Mutating a minibinder against a Bacillota RNA pseudouridylate synthase

The surface this binder covers is made up of the start of the target's chain, a short strand, nearby loops and one side of a helix, with a mix of hydrophobic and acidic side chains. The target is an RNA pseudouridylate synthase from Bacillota, possibly just one domain of it. All structures here are models, so every effect on binding is a prediction and not a measurement.

Target sequence: MKILYEDAVMLAAVKPQGMPAQADKTGDLDLLSALEEYTGQPLGLLHRLDRPVGGVMLFAKEKRAEAFLAKEIQEHRLKKAYLTVLCGRLPAAEGGLEDYLLKNARTNLSEVVSKERKGAKRAALRYRRLAEEETEQGVLTLAEIELETGRHHQIRVQTAHAGVPIWGDKKYNKGVPKRGKTEIALWSYRLEGIHPDTKQPFSFTAKPEGEPFSLFSEELTEL

Starting binder: MTEEQREFARVFLQAMRNMAKRGSSPEEMYRLLYRFAKFARRYFPDPEELDRLLQEIFEELRRQ

Backbone model:
């Protein structure tokens, strides 16, 4: 875990892949608990990343700042961008995916269902293709993803449903063995918003490293 | 150690120091150290490096 920014009201940090964002049943070290001990105070959890997903996260250090930033998230004024490596080709340089998702509480997996299905929730995202690379295992696509909605496993299930599952996704990519040390190629790249006190814009970024992102090191350097 | 490993250790050492300053029990501090060590095995492929790091953290805490 790395501290990107800290002041009296908020903290931005990089979550390592495989660390939970908050305490769960495993009792494993979670990012929220570690950062609360680091700062010596309670923190507001504003948003979550899946356990295997790494990257930028934002925390509030005061209740007033928490309320402000939560409202910015609710009003879609906090912008979140992800980087991902997809197995396959996207149909265009820019586009979107819109589906209806249903979470199965027993399996903790999401699936694309019909709009009429009871409990189905709209899930929408925009993508931008950054690069493609031919490999012995097929085409890999580096993409930037911006979420319009934030549903459970949204990017993972929507890309898999579109025929371009995420490289290394043990739950939604049938080509990935369940055992092993590969990590899902999905990374919280950038958070942008308005500071609770100064009202000035902020932008926090962290680039992913390692396989398969390393195949795109030139393209990632230009971001 | 990589820069990421150094940052991880630095953040964790400060966490342990803050627990000590607040008067946290040895049991609470041991639980956090155990959780850290369990996760850190993923990021320290050399067991000897991890052991040196844990000893450095433990020695720093004894000076508190």
């Amino acid at each position: 875990m790395k501290i990107l920014y800290e002041d009296a009201v908020m903290l931005a940090a990089v979550k390592p892949q495989g660390m939970p964002a908050q305490a769960d049943k495993t009792g494993d070290l979670d990012l929220l608990s570690a950062l609360e001990e680091y700062t010596g105070q309670p923190l507001g959890l504003l948003h979550r990343l899946d356990r295997p997903v790494g990257g930028v996260m934002l925390f509030a250090k005061e209740k007033r700042a928490e309320a402000f930033l939560a409202k910015e998230i609710q009003e879609h004024r906090l912008k979140k961008a992800y980087l991902t490596v997809l197995c396959g080709r996207l149909p265009a340089a820019e586009g979107g995916l819109e589906d209806y998702l249903l979470k199965n509480a027993r399996t903790n997996l999401s699936e694309v269902v019909s709009k009429e299905r009871k409990g189905a929730k709209r899930a929408a995202l925009r993508y931008r293709r950054l690069a493609e690379e031919e490999t012995e295992q097929g085409v890999l696509t580096l993409a930037e993803i911006e979420l319009e909605t934030g549903r459970h496993h949204q990017i993972r299930v929507q890309t898999a449903h579109a025929g371009v599952p995420i490289w290394g996704d043990k739950k939604y990519n049938k080509g990935v063995p369940k055992r092993g040390k590969t990590e899902i190629a999905l990374w919280s790249y950038r958070l942008e918003g308005i500071h609770p006190d100064t009202k000035q814009p902020f932008s926090f970024t962290a680039k992913p490293e390692g396989e398969p992102f390393s195949l795109f090191s030139e393209e990632l350097t230009e971001l | 150690m990589t820069e990421e490993q150094r940052e991880f250790a630095r953040v964790f050492l400060q966490a342990m120091r803050n627990m000590a300053k607040r008067g946290s029990s040895p049991e609470e501090m041991y639980r956090l150290l155990y959780r850290f060590a369990k996760f850190a095995r993923r990021y320290f492929p050399d067991p000897e490096e991890l052991d040196r790091l844990l000893q450095e953290i433990f020695e720093e805490l004894r000076r508190q």

The binder has 64 residues in three helices. Helix 1 runs from the target's M1, K2 and I3 to its E37 and Y38, while helix 2 meets the target loops carrying P16, M19, D28 and L29. Each step is made on the best design so far, the incumbent, and compared with it.

Step 1 changes A to Y at position 15, in helix 1, where the alanine sits against the target's E37 and Y38. Computed binding goes down sharply, and the mutation is dropped. The model no longer places the binder with confidence. Probably the two helices approach so closely here that a methyl group fits and an aromatic ring does not.

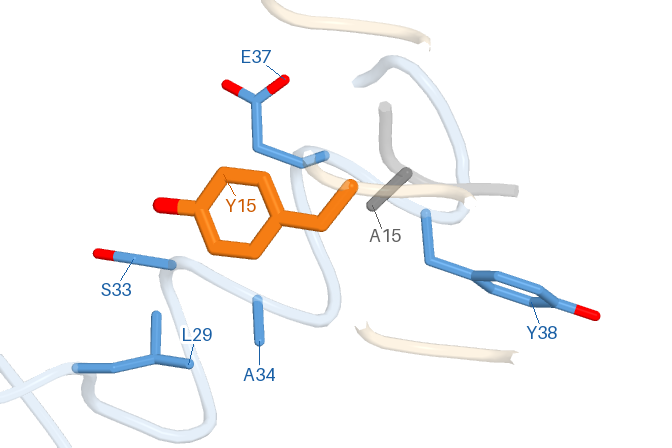
A to Y at position 15 near target A34, E37 and Y38, with the old side chain gray, the new one orange and target residues blue. These views use one predicted model apiece and draw its polar contacts as dashes; some don't hold up in repeat predictions, and the text doesn't count them.

Step 2 changes L to F at position 32, in helix 2, where the leucine touches only the target's E37. Computed binding goes up, making this the incumbent. The phenylalanine keeps that contact and also reaches the target's L29 and A34, so the likely benefit is a broader side chain covering nonpolar surface that leucine misses.

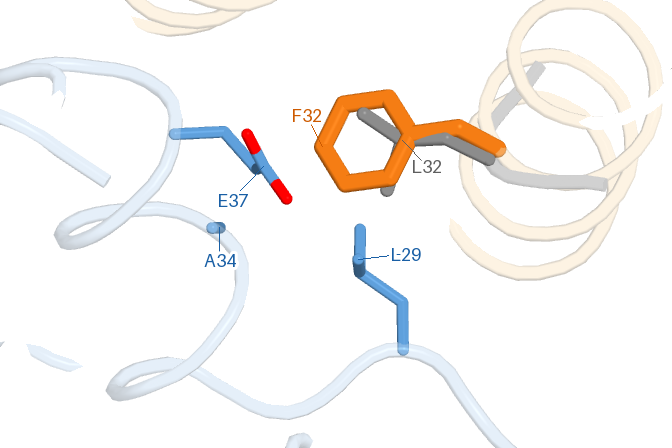
L to F at position 32, with target L29, A34 and E37.

Step 3 changes N to S at position 18. This helix 1 asparagine hydrogen bonds to the backbone of the target's E37 and Y38. Computed binding holds about level, so N18 stays. Serine keeps the bond to E37 but not the one to Y38, and the binder's R22 now rests on target G40. A smaller polar group seems able to do enough of the same job.

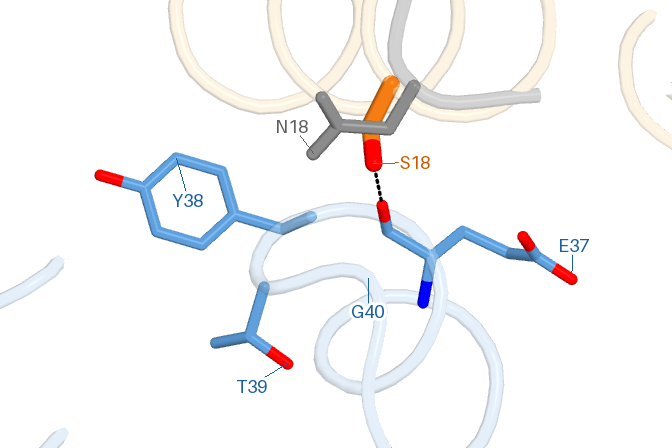
N to S at position 18, beside target E37, Y38, T39 and G40.

Step 4 changes F to K at position 32, replacing the ring that lies on the target's L29, A34 and E37. There is little change in computed binding, and F32 is retained. The lysine only grazes target S33 and E37. Its positive charge may suit this acidic neighborhood enough to offset the lost packing, though no salt bridge appears. Either way, a ring is not the only workable choice here.

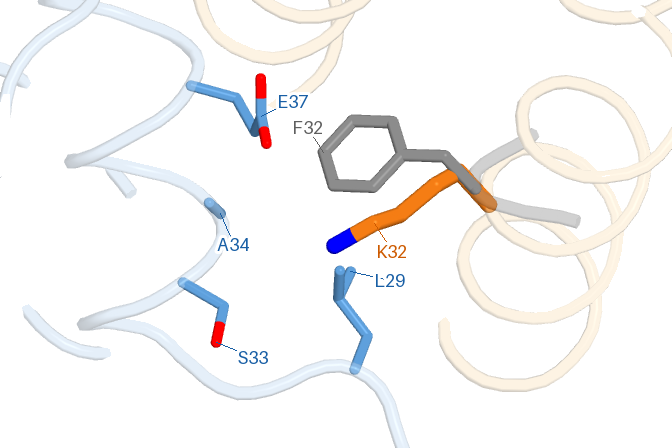
F to K at position 32, with target L29, S33, A34 and E37.

Step 5 changes A to K at position 15, the alanine tucked against target E37 and Y38. Computed binding goes down a long way, and the incumbent stands. No reliable binding arrangement emerges. Lysine might look like a partner for E37, but as with tyrosine, the problem is probably a lack of room.

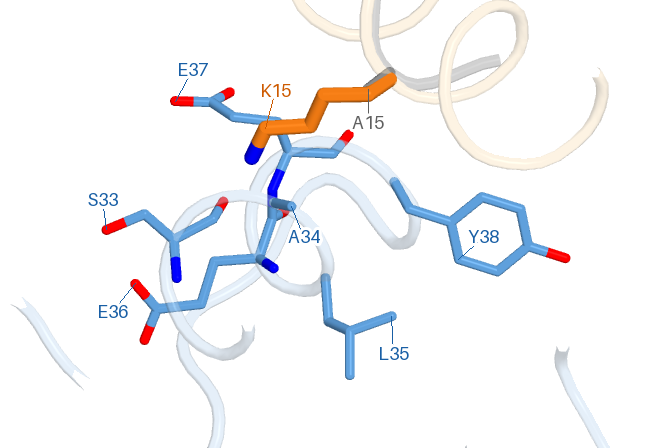
A to K at position 15, with the variant laid onto the earlier design's pose near target A34, E37 and Y38.

Step 6 changes N to W at position 18, removing the amide that bonds to the backbone of target E37 and Y38. The mutation is rejected, as computed binding goes down steeply. The model cannot settle on where the binder sits. Since serine is tolerated, this site at the end of the target helix appears to suit a compact hydrogen bond donor and not a bulky indole.

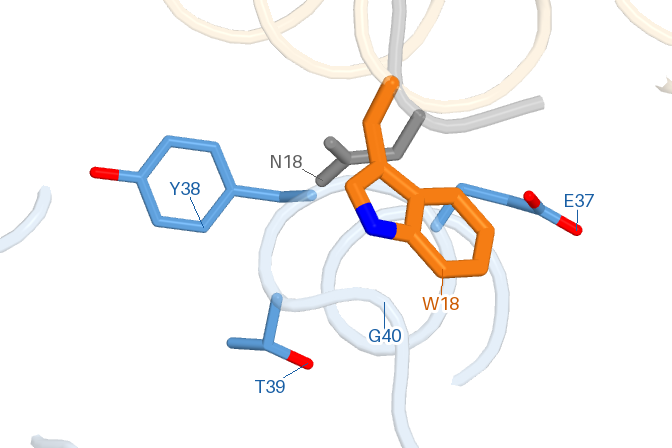
N to W at position 18, beside target E37, Y38, T39 and G40.

Step 7 changes F to H at position 8, in helix 1, where the phenylalanine lies against the target's M1 and M19. Computed binding is essentially unchanged, and the histidine is not kept. It hydrogen bonds to the backbone of target M1 and K2 and touches both, along with target P16. Meanwhile the binder's N18 loses its bond to the E37 backbone, so gains and losses may cancel.

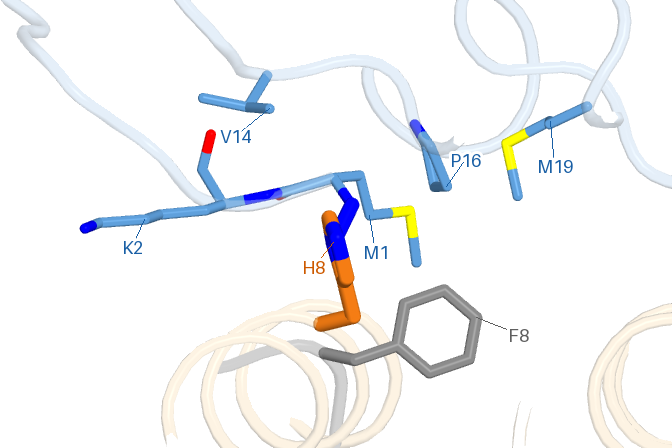
F to H at position 8, with target M1, K2, P16 and M19.

Step 8 changes F to M at position 8, again replacing the ring between the target's M1 and M19. Computed binding goes up, and M8 joins the incumbent. Its one clear contact is a hydrogen bond from its own backbone to that of target M1, which says little about the side chain. Perhaps a flexible methionine lets the helix settle better than either ring does, but the contacts do not establish that.

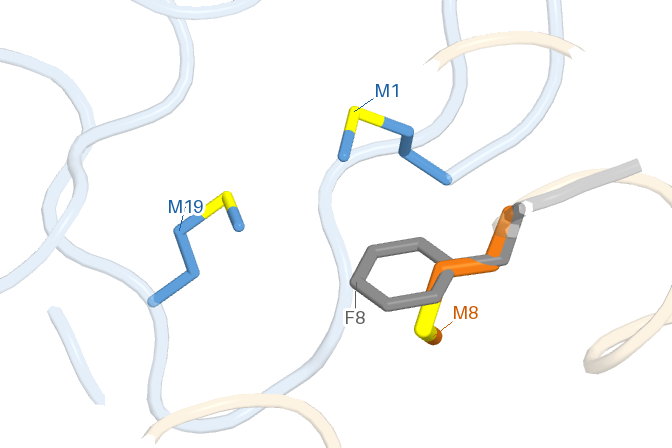
F to M at position 8, with target M1 and M19.

Step 9 changes E to D at position 7, a helix 1 glutamate resting against the target's K2. With computed binding about the same, E7 remains. Aspartate still touches K2, although the binder's A15 loses contact with target Y38. The shorter acid presumably serves because it keeps a negative charge near the lysine.

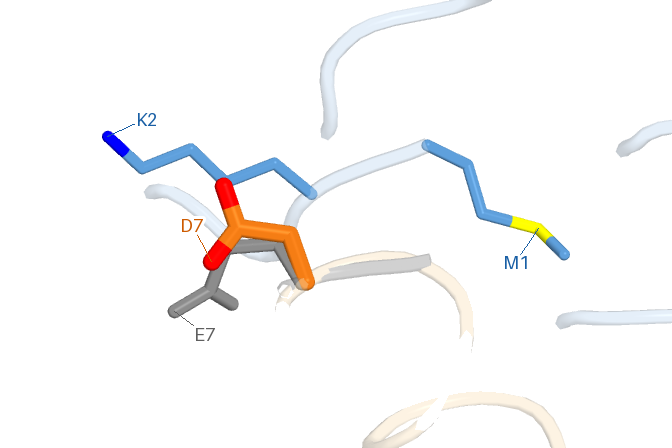
E to D at position 7, next to target M1 and K2.

Step 10 changes F to W at position 39, in helix 2, where the phenylalanine covers the target's P16 and M19. Computed binding goes down, so F39 stays. Tryptophan touches the same residues, leaving the drop unexplained by the contacts. It may simply fit this loop less comfortably.

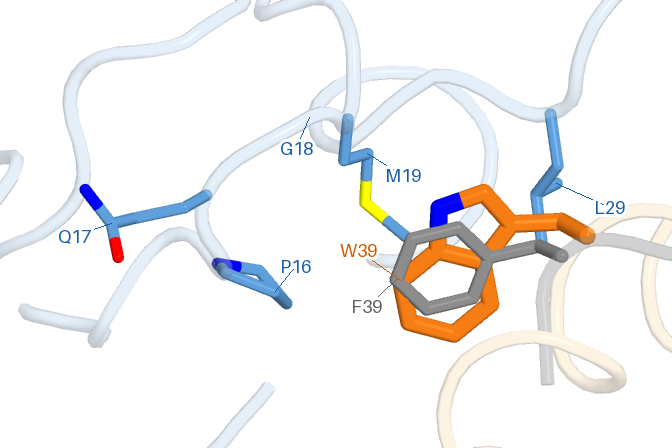
F to W at position 39, with target P16, Q17, G18, M19 and L29.

Step 11 combines E to Q at position 3, V to I at position 11, P to E at position 26 and F to L at position 58. The valine, in helix 1, sits on the target's M1, I3 and Y38. The others, in helices 1, 2 and 3 respectively, have no lasting contact with the target. Computed binding goes up, and all four are carried forward.

Isoleucine keeps the valine's contacts and adds target K2, while the other three positions still make no consistent contact. The binder's E4 also no longer sits close to the like-charged target E209. Fuller hydrophobic packing and less repulsion are both plausible reasons, but no single mutation can be credited.

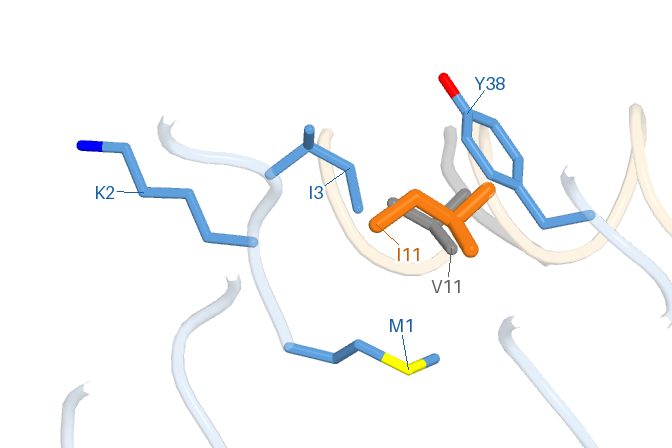
V to I at position 11, with target M1, K2, I3 and Y38.

Step 12 combines E to D at position 4, R to Q at position 10, Q to A at position 14 and A to V at position 15, all in helix 1. In the incumbent, E4 brushes target M1, R10 hydrogen bonds to target Y38, Q14 lies against Y38, and A15 meets both E37 and Y38. Computed binding goes down heavily, and the set is discarded.

D4 now lies near target E209, acid against acid, and Q10 loses the hold on Y38. A14 and V15 touch the same residues as their predecessors. Repulsion, the missing hydrogen bond and crowding at position 15 could each contribute, and this step cannot separate them.

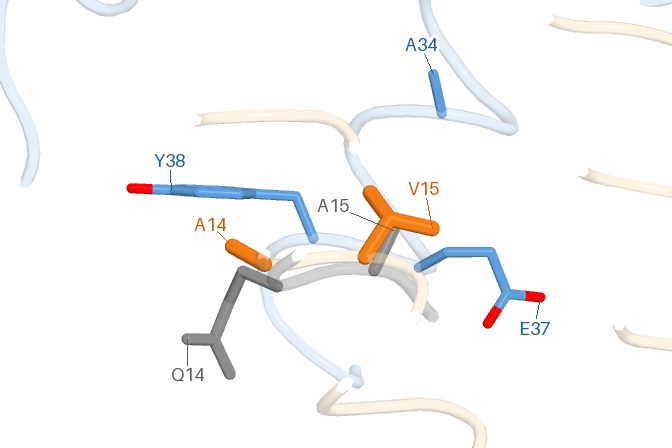
A to V at position 15 and Q to A at position 14, with target A34, E37 and Y38.

Step 13 changes E to I at position 7, the glutamate against target K2. Computed binding goes down by a wide margin, and E7 is kept. Isoleucine makes only glancing contact with target M1 and K2. A likely reading is that it gives up a favorable charge beside the lysine and buries little in return.

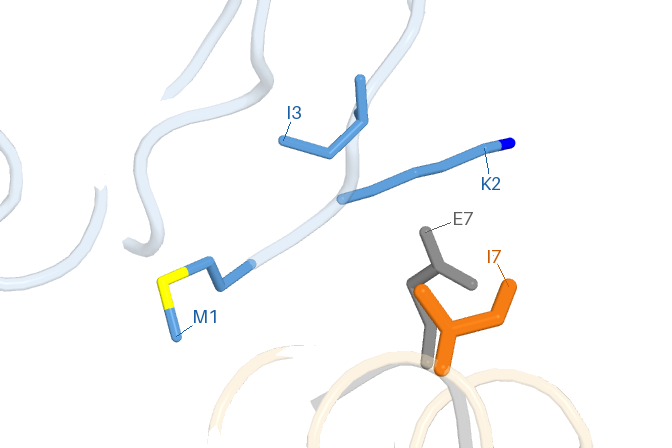
E to I at position 7, with target M1, K2 and I3.

Step 14 changes E to D at position 7, this time in the incumbent carrying I11, where the glutamate still touches target K2. Computed binding hardly moves, and the incumbent is unchanged. Aspartate only skims target M1 and K2, and the binder's F36 loses contact with target L29. Its contact is as light as isoleucine's, yet it is tolerated, which suggests that charge matters more than packing here.

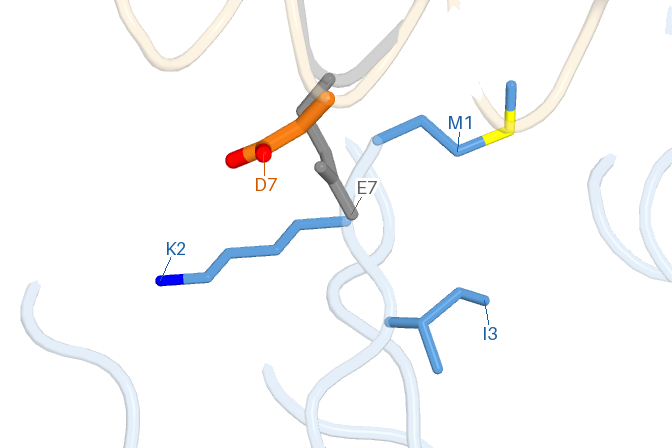
E to D at position 7, with target M1, K2 and I3.

Step 15 changes L to M at position 50, in helix 3, where the leucine has no regular contact with the target. Computed binding goes down, and L50 stays. Methionine has no such contact either, so the interface offers no explanation. An effect on the binder's own packing is possible.

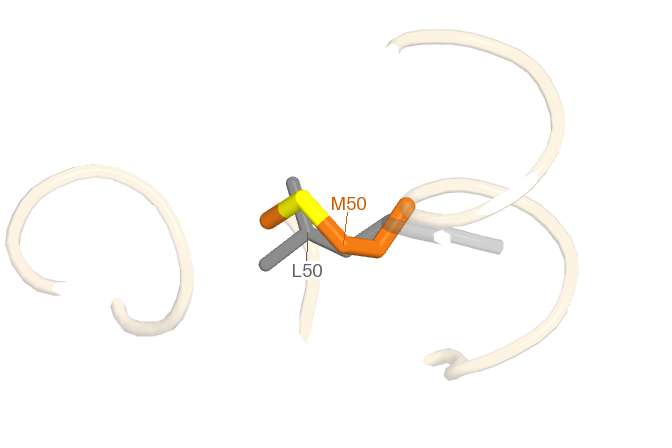
L to M at position 50, with no target residue close enough to be drawn.

The best design overall is the one from step 11, carrying Q3, M8, I11, E26, F32 and L58. Its computed binding is far above that of the start, and its interface is modeled with confidence.

Final binder: MTQEQREMARIFLQAMRNMAKRGSSEEEMYRFLYRFAKFARRYFPDPEELDRLLQEILEELRRQ

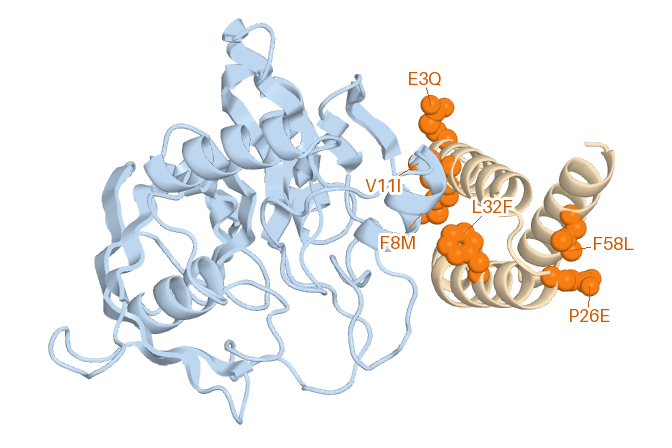
The whole final complex, with the target pale blue, the binder pale orange and the side chains that differ from the start as orange spheres.

The predictions favor a close fit of helix 1 against the target's E37 and Y38, with alanine at binder position 15 and a compact polar residue, N or S, at 18. Around them, the binder's R10 and Q14 engage Y38, its M19 touches E37, and its R22 forms a salt bridge to E37. Toward the start of the target chain, the models favor an acid at position 7 and methionine at 8, with I11 supplying hydrophobic packing.

On helix 2, they favor phenylalanine over leucine at 32, although lysine does about as well, and phenylalanine over tryptophan at 39. The binder's F36 adds packing on target L29. Its R35, K38 and R42 pair with the target's D30, D28 and E183 respectively, though these basic residues are never varied. The predictions argue against large side chains at 15 and 18, replacing the acid at 7 with a hydrophobic residue, and assuming that a position away from the interface, such as 50, is free to change.